# Shaping an antibody Fv against ThiS

The target is the sulfur carrier protein ThiS from Actinomycetes: MITLSVNGAPAELPDGTTVADLVAQRAAGHDRVAVARNGDVVPRSSWPATPLTSGDTVEVLAPTAGG

The starting Fv, numbered sequentially along each chain: VH: QVQLQESGPGLVKPSETLSLTCTVSGGPLLNEEISDGWIRQPPGKGLEWIGSIDYSGSTYYNPSLKSRVTISVDTSKNQFSLKMNSMTAADTAVYYCARSISFWLGYSPLRYLNFVFYWGQGTLVTVSS VL: QSALTQPPSVSGAPGQRVAISCTGSSANIGESNPVHWYQQLPRTAPKLLIYGNNRRFSGVPDRFSGSQSGTSASLVITGLQPEDEADYFCQSYVSSLRAAVFGTGTKVTVL

Structure prediction before any mutation:
């Protein structure tokens, strides 16, 4: 398990979880989101190849329609 | 962590050209979801967007400044720059470089989500003889 | 470039509610033009507070909330705290011009 922050809240995820996995979990029902990890915007094309690690700070930024 | 740092002269003479550079450190690859740009704030006043450049190299400028502003990028140095010609005392301000989320949301109606995600610390530029 | 209109200042005692309006036009605020809010503490750069009308950025207390209706938006601070004394700016985006538009700014004073 890795321990990180997602949108300001603590989260635990399996080891080897990628940004793509997190988006699938947290952004179900949203057409588009942006992701920042440790202040770095992670492009969509890189999500499947970007692993999360303990201590990461992640923002999943959803649009206004909803958001 | 990503950081944006402005560099350039703090003092510019009237009629001369301001040249500022923003260095992105700890930084990501350019992508379609990022737009870099410049925003200024005269002392004690509000924020004014100057212009931006996107991952494709397209530039967009505040119409009131467009005739004297150029924004460019140097990907080999992970930098983007502002040149502003014909400076006057009215151009005295803190200049911020900024990195924005900027991506398309939909077509009915056409919408973009665009907000500043990262701000540099700002650099004061004074225009004085 | 037209700015979005905000009141120059608002004030409240600790614990009170203050609201900051952000008024635009159909060209720059509406269903297609979400409004974002920034907090600028004295002598610092602005920082993101609210995006997409009503979504709080990470670490922003829930006493901050945003809304949009018609061609206007509002930032509300409930339970006002001394550390909330700052300048607040709204921002929209004109998609046809790919241009960011900032509000005139509001100074919040905690009495």
């Amino acid at each position: 398990m890795i321990t990180l922050s997602v949108n300001g809240a603590p989260a635990e995820l399996p080891d080897g979880t990628t940004v793509a996995d997190l988006v699938a979990q947290r952004a179900a029902g949203h057409d588009r989101v942006a992701v920042a990890r440790n202040g770095d915007v992670v492009p969509r094309s890189s999500w499947p190849a970007t692993p999360l690690t303990s201590g990461d700070t992640v923002e999943v930024l959803a649009p206004t329609a909803g958001g | 962590q990503v950081q944006l740092q402005e560099s350039g002269p703090g003092l510019v003479k009237p009629s001369e050209t301001l040249s500022l550079t923003c260095t992105v450190s700890g930084g990501p690859l350019l992508n379609e979801e990022i737009s870099d740009g410049w925003i200024r704030q005269p002392p004690g006043k509000g924020l004014e967007w100057i212009g931006s450049i996107d991952y494709s190299g397209s530039t967009y400028y505040n119409p009131s400044l467009k005739s004297r502003v150029t924004i460019s990028v140097d990907t080999s140095k992970n930098q983007f720059s502002l040149k502003m010609n014909s400076m006057t005392a009215a151009d005295t301000a803190v200049y911020y470089c900024a990195r924005s989320i900027s991506f398309w949301l939909g077509y009915s109606p056409l919408r973009y989500l665009n907000f500043v995600f990262y701000w540099g610390q700002g650099t004061l530029v004074t225009v004085s003889s | 470039q037209s700015a979005l209109t905000q009141p120059p200042s608002v004030s409240g005692a600790p614990g009170q509610r203050v609201a900051i309006s952000c008024t635009g036009s159909s060209a720059n605020i509406g269903e297609s033009n979400p409004v974002h809010w920034y907090q600028q503490l004295p002598r610092t750069a602005p920082k993101l507070l609210i995006y997409g009308n009503n979504r709080r950025f990470s670490g922003v207390p829930d006493r901050f909330s945003g809304s949009q209706s018609g061609t206007s938006a509002s930032l509300v601070i409930t339970g006002l705290q001394p550390e909330d004394e700052a300048d607040y700016f709204c921002q929209s985006y004109v998609s046809s011009l790919r241009a960011a538009v900032f509000g005139t700014g509001t100074k919040v004073t905690v009495l």

All structures and changes in binding described here are computed predictions rather than measurements.

## The light-chain loops and CDR-H1

The first candidate combines light P34H in CDR-L1 with light R55I and F57Y in CDR-L2, and computed binding is essentially unchanged. Neither it nor the starting design settles into a reliable position on ThiS, so there are no contacts to compare. The starting design remains the incumbent, the design to beat.

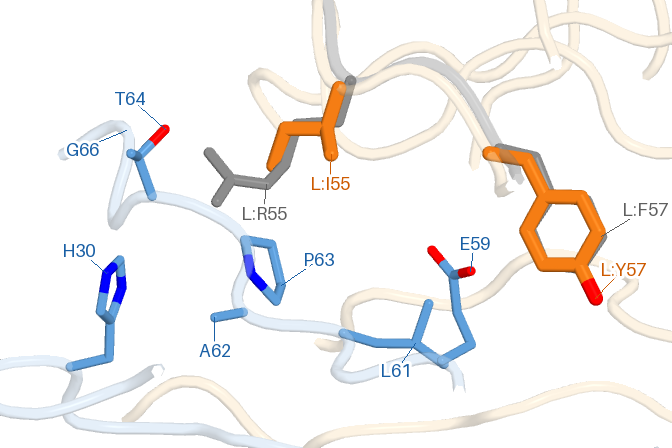
Light R55I and F57Y near target Glu59 and Leu61 through Thr64, with old side chains gray, new ones orange and target residues blue. The close-ups each come from a single predicted structure, whose polar contacts are dashed; only those that persist from model to model count as bonds in the text.

With heavy P28S in CDR-H1, predicted affinity rises, and this candidate becomes the incumbent. The Fv now takes up a defined position, although the serine only grazes target Asp40. So light a contact explains little; replacing proline may instead free the loop's backbone to fit the target.

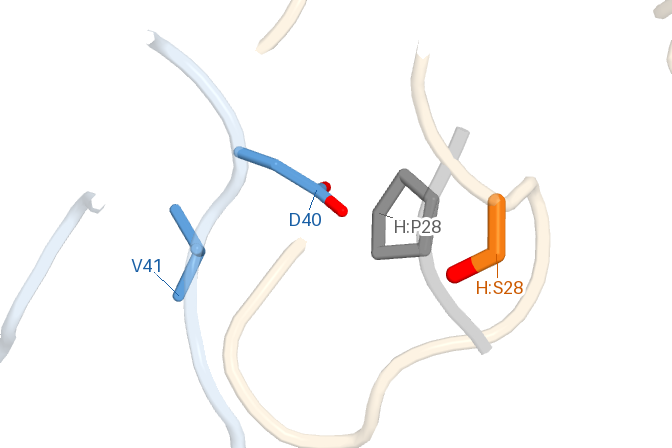
Heavy P28S beside target Asp40 and Val41.

Heavy E32Q, further along the loop, is predicted to bind far more weakly. The glutamate only brushes target Pro43 and Ser45, yet with glutamine the complex can no longer be placed reliably. The side chains are nearly the same shape, which points to the negative charge, perhaps because target Arg44 is nearby, though the contacts do not establish this.

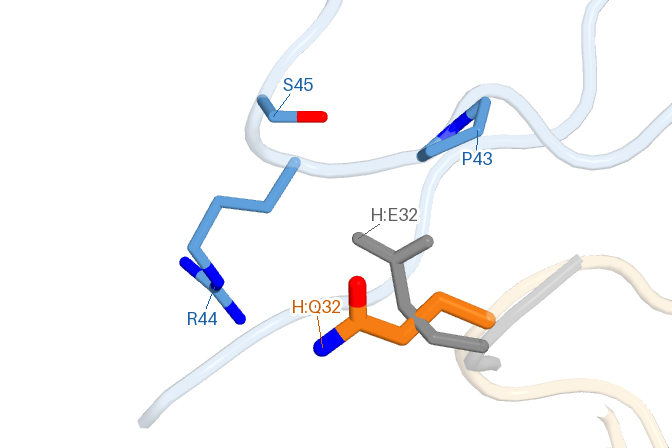
Heavy E32Q laid onto the earlier design's pose, with target Pro43, Arg44 and Ser45.

## CDR-H3 and CDR-H1 on the target surface

Computed binding goes up with heavy F103L in CDR-H3, and the mutation is kept. Phenylalanine lies against target Arg32 and Ala34, whereas leucine rests on Arg32 and Val33. Meanwhile heavy Arg99 loses its salt bridge to target Asp40, and light Tyr51 loses a hydrogen bond to the backbone of target Ala62 and its contact with Pro63. The smaller side chain may seat the loop well enough to outweigh those losses.

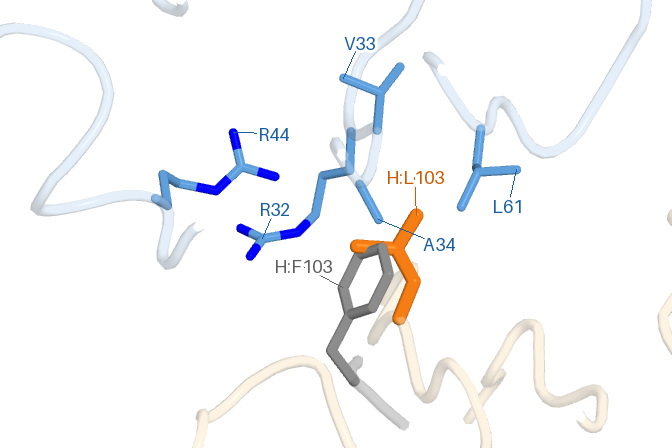
Heavy F103L among target Arg32, Val33 and Ala34.

When heavy G27Y and N31F put aromatic rings into CDR-H1, predicted affinity falls steeply. In the incumbent, heavy Gly27 just reaches target Asp40, while heavy Asn31 hydrogen-bonds to the backbone of target Val41 and leans on Pro43. The candidate has no dependable binding geometry. Phenylalanine's side chain cannot make that bond and tyrosine may crowd the loop, so either could be responsible.

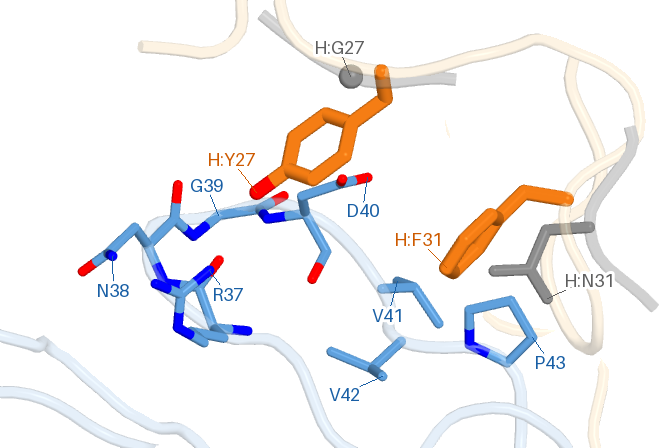
Heavy G27Y and N31F overlaid on the earlier pose, near target Asp40, Val41 and Pro43.

## CDR-L2 and the heavy chain's polar contacts

A candidate carrying heavy E33G with light G52S and S58Y is predicted to bind much more weakly. Its placement becomes uncertain, and it replaces polar side chains on both chains: heavy Glu33 forms a salt bridge with target Arg44, and light Ser58 hydrogen-bonds to target Glu59 and the Gly8 backbone. Light Gly52 has no consistent partner. Losing the polar contacts is a plausible cause, but the mutations cannot be separated.

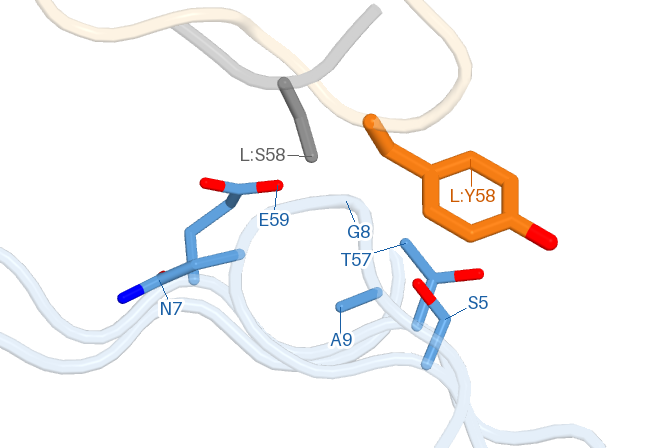
Light S58Y near target Asn7, Gly8 and Glu59.

The reversion heavy S28P arrives with light R55K and F57P, and computed binding goes down. Light Arg55 lies along target Ala62 and Thr64 and bonds to the Thr64 backbone, while lysine merely skims that stretch. Proline at light 57 gives up most of the contact with target Glu59.

Heavy Pro28 grazes target Asp40 much as serine does, but heavy Asn31 loses its bond to target Val41, and heavy Tyr118 its packing on target Gly39. A restored salt bridge from heavy Arg99 and a new backbone bond from light Ser58 to target Glu59 apparently fail to compensate.

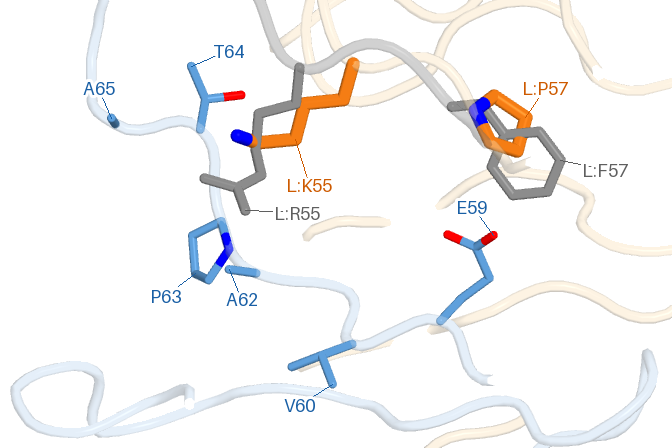
Light R55K and F57P with target Glu59, Ala62, Pro63 and Thr64.

Heavy Y118R, together with light R55H and F57H, makes predicted affinity fall sharply. Heavy Tyr118 in CDR-H3 covers target Gly39 and bonds to its backbone, while the two light residues hold target Glu59, Ala62 and Thr64. With all three replaced, no convincing complex emerges, possibly because separate footholds are disturbed at once.

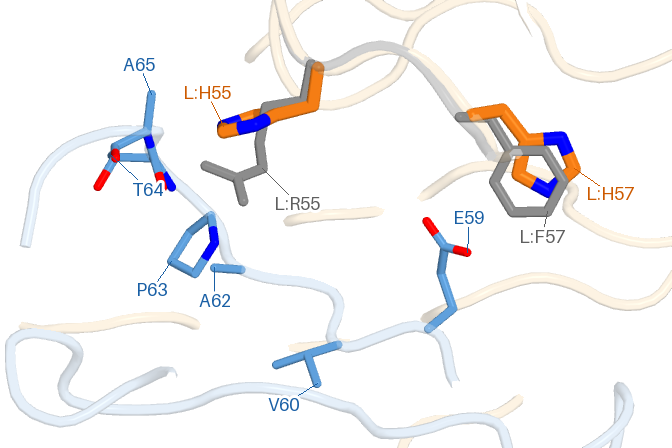
Light R55H and F57H superposed on the earlier pose, with target Glu59, Ala62 and Thr64.

On its own, heavy N31R sends computed binding far down. Asparagine's short amide reaches the backbone of target Val41 while fitting against Pro43; with arginine, the Fv finds no settled position. Arginine can donate hydrogen bonds too, so the site seems sensitive to length or charge as well.

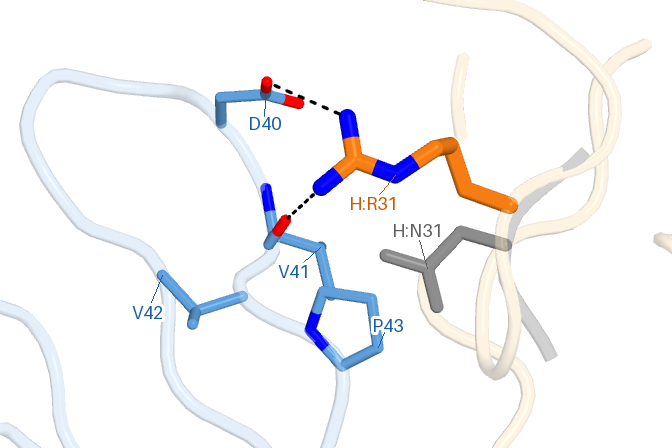
Heavy N31R beside target Val41, Val42 and Pro43.

## Around target Asp31, Val41 and Leu61

Heavy G106E paired with light F57I is predicted to bind more tightly, and both mutations carry forward. Heavy Gly106 has no regular contact, but now the backbones of heavy Glu106 and Tyr107 bond to target Asp31, and heavy Leu105 and Tyr107 pack around it. Light Ile57 sits against target Glu59 as phenylalanine does.

In exchange, heavy Glu33 loses its salt bridge to target Arg44, and heavy Trp104 its contact with target Arg32. The new backbone bonds suggest a better-fitting CDR-H3 conformation, though neither mutation is tested alone.

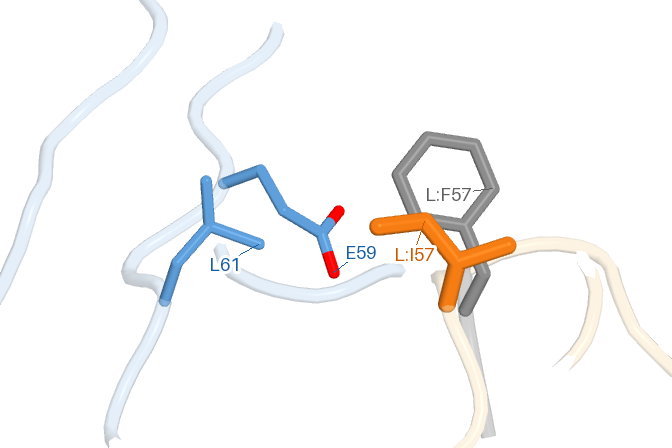
Light F57I next to target Glu59 and Leu61.

With heavy Y107F, F115M and F117Y, all in CDR-H3, predicted affinity falls. Heavy Phe107 keeps the contacts with target Asp31, and heavy Tyr117 still covers target Ala36, Val41 and Leu61. Heavy Met115, however, scarcely reaches target Leu61, where the ring it replaces packs.

Elsewhere, heavy Val2 slips off target Gly39, and heavy Asn31 and Glu33 lose their bonds to the backbones of target Val41 and Arg44. Thinner hydrophobic packing and a loosened CDR-H1 could both contribute.

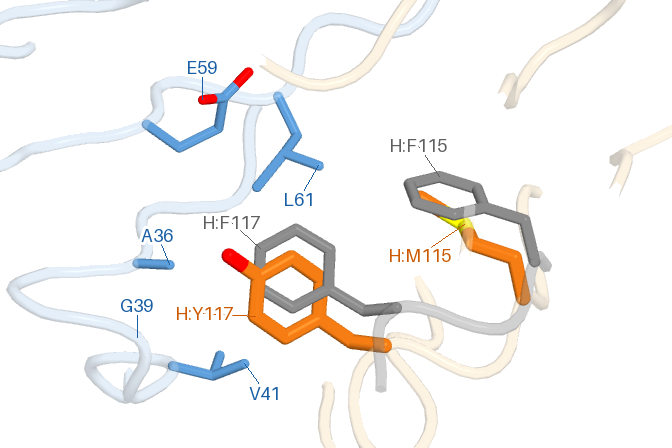
Heavy F115M and F117Y with target Ala36, Val41 and Leu61.

The single mutation heavy N31L is predicted to bind far more weakly. Leucine is about the size of asparagine and preserves the packing on target Pro43, but its side chain cannot bond to the Val41 backbone. Heavy Phe117 also leaves target Val41, while heavy Arg99 regains its salt bridge to target Asp40. Taken with the arginine and phenylalanine candidates, this argues that heavy 31 needs a compact hydrogen-bonding group.

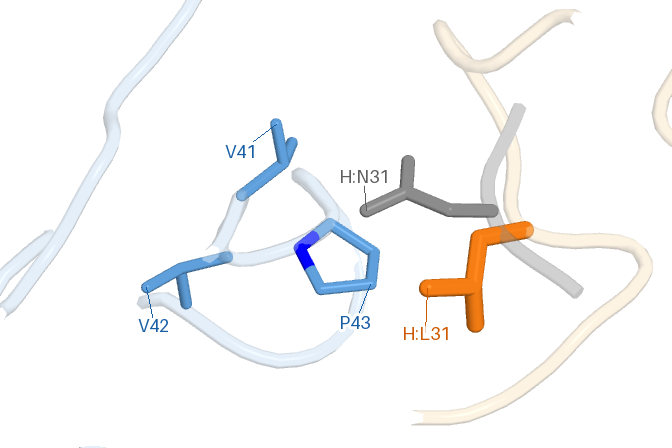
Heavy N31L against target Val41, Val42 and Pro43.

Heavy Y107F and F117Y return alongside the framework mutation light Y51F, and computed binding goes up, giving a new incumbent. Light Phe51 trades tyrosine's bond to the target Ala62 backbone for packing that extends from Leu61 across Ala62 and Pro63. Heavy Phe107 holds target Asp31 as before, and heavy Tyr117 keeps target Ala36 and Leu61 but not Val41.

Heavy Ser28 now bonds to target Asp40 through backbone and side chain, and heavy Glu32 bonds to target Ser45, although heavy Ile101 and light Ile57 ease off target Leu61 and Glu59, respectively. The same heavy pair fares worse with heavy F115M, so the difference presumably lies in keeping heavy Phe115, adding light Phe51, or both.

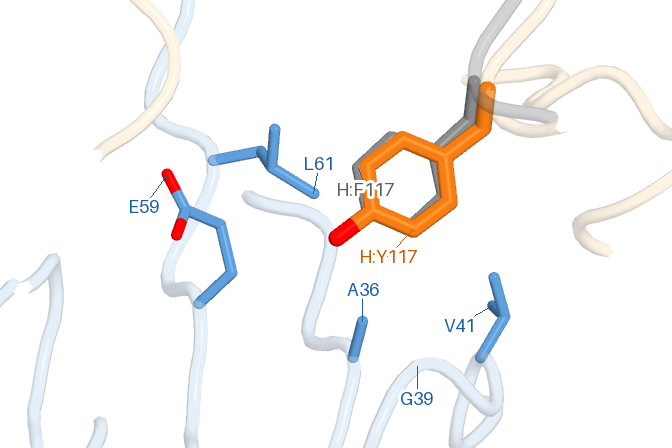
Heavy F117Y among target Ala36, Val41 and Leu61.

## Around target Pro63, Gly39 and Arg44

For heavy L110M and Y118H with light I57L, predicted affinity rises, and all three join the incumbent. Heavy Met110 settles onto target Pro63, where leucine only brushes Pro63 and Thr64. Heavy His118 preserves tyrosine's packing and backbone hydrogen bond at target Gly39. Light 57 stays marginal, going from glancing contacts with target Glu59 and Leu61 to Leu61 alone. Methionine's longer reach is an appealing explanation, but the gain belongs to the set.

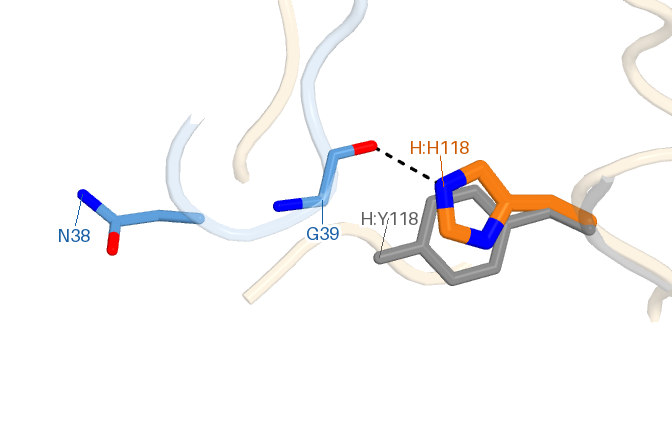
Heavy Y118H beside target Asn38 and Gly39.

Back in CDR-H1, heavy E33Y takes computed binding down by a wide margin. Glutamate rests on target Pro43 and bonds to the Arg44 backbone; tyrosine spreads over target Ala34, Val41, Pro43 and Arg44 without that bond. Heavy Glu32 also lets go of target Ser45, and heavy Leu103 of target Pro63, while light Arg55 gains packing on target Thr64 and Ala65. Broader contact seems a poor substitute for the polar interactions.

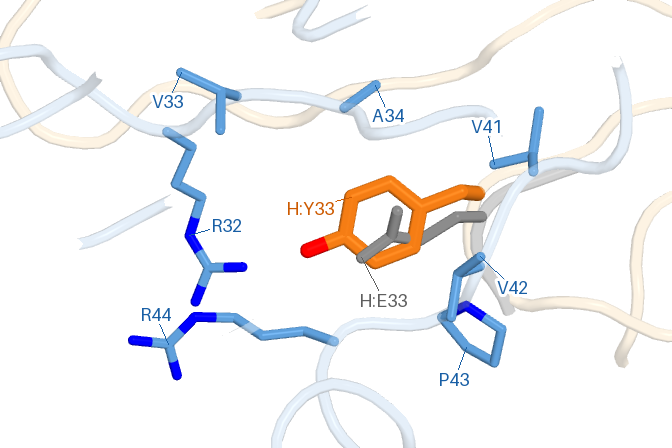
Heavy E33Y with target Ala34, Val41, Pro43 and Arg44.

A small polar residue at the same site, heavy E33S, is predicted to bind much more weakly. Serine makes neither of glutamate's contacts and only just meets target Val41. Heavy Glu32 picks up bonds to the target Arg44 and Ser45 backbones, but heavy Leu103 shifts from target Pro63 to Ala34, and heavy Glu106 loses its packing and salt bridge with target Arg32. Glutamate's reach and charge at heavy 33 may help keep both loops in register.

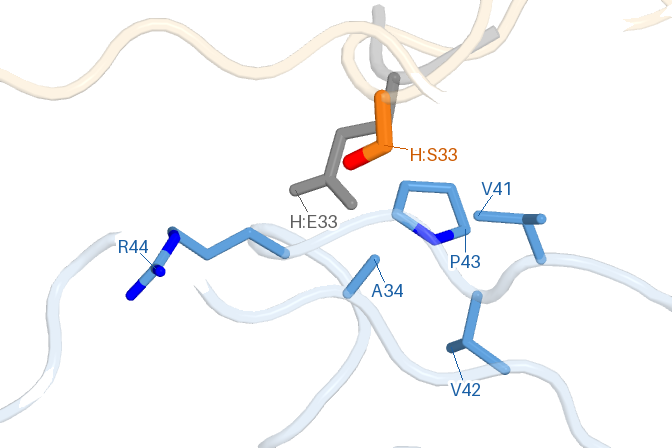
Heavy E33S near target Val41, Pro43 and Arg44.

## The interface as a whole

The best design is the candidate that adds heavy L110M and Y118H with light I57L. Relative to the start, it carries heavy P28S, F103L, G106E, Y107F, L110M, F117Y and Y118H, plus light Y51F and F57L. It is predicted to bind far more tightly than the starting Fv, with a confidently modelled interface.

Its sequence is: VH: QVQLQESGPGLVKPSETLSLTCTVSGGSLLNEEISDGWIRQPPGKGLEWIGSIDYSGSTYYNPSLKSRVTISVDTSKNQFSLKMNSMTAADTAVYYCARSISLWLEFSPMRYLNFVYHWGQGTLVTVSS VL: QSALTQPPSVSGAPGQRVAISCTGSSANIGESNPVHWYQQLPRTAPKLLIFGNNRRLSGVPDRFSGSQSGTSASLVITGLQPEDEADYFCQSYVSSLRAAVFGTGTKVTVL

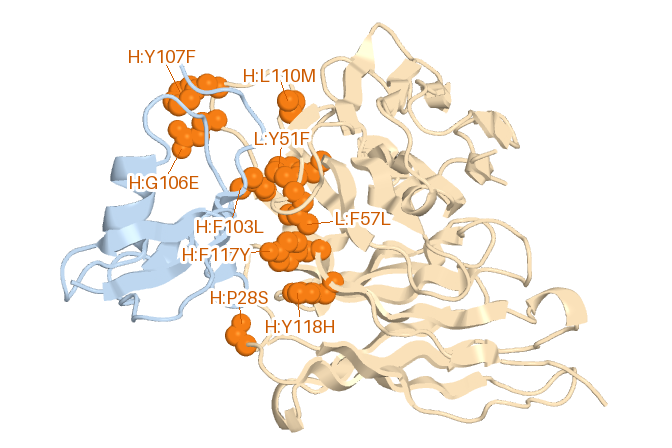
The whole final complex, with ThiS pale blue, the Fv pale orange and side chains that differ from the start as orange spheres.

Along target Asp40 through Ser45, the predictions favor a polar CDR-H1: serine at heavy 28, asparagine at heavy 31 for the target Val41 backbone, and glutamates at heavy 32 and 33. Each of these preferences is backed by a single mutation, as is leucine over phenylalanine at heavy 103.

Over target Ala34, Ala36, Val41, Leu61 and Pro63, they favor aliphatic and aromatic cover, supplied by heavy Ile34, Ile101, Leu103, Leu105, Met110, Leu113, Phe115 and Tyr117 and light Phe51. Around this patch, the backbone of heavy 106 through 108 bonds to target Asp31, heavy Glu106 pairs with target Arg32, and heavy His118 offers a hydrogen-bonding ring to target Gly39. Light Arg55 and Ser58 bond to the target Ala62 backbone and Glu59. Most of these choices rest on contacts and grouped mutations, so they are less certain.

The predictions disfavor proline at heavy 28, greasy or long basic side chains at heavy 31, neutralizing heavy 32, and shrinking or enlarging heavy 33. Nor do they reliably reward extra contacts: the salt bridge from heavy Arg99 to target Asp40 disappears in an improved candidate and returns in poorer ones. They tend to favor designs that preserve the CDR-H1 hydrogen bonds to the target's backbone while refining the hydrophobic packing nearby.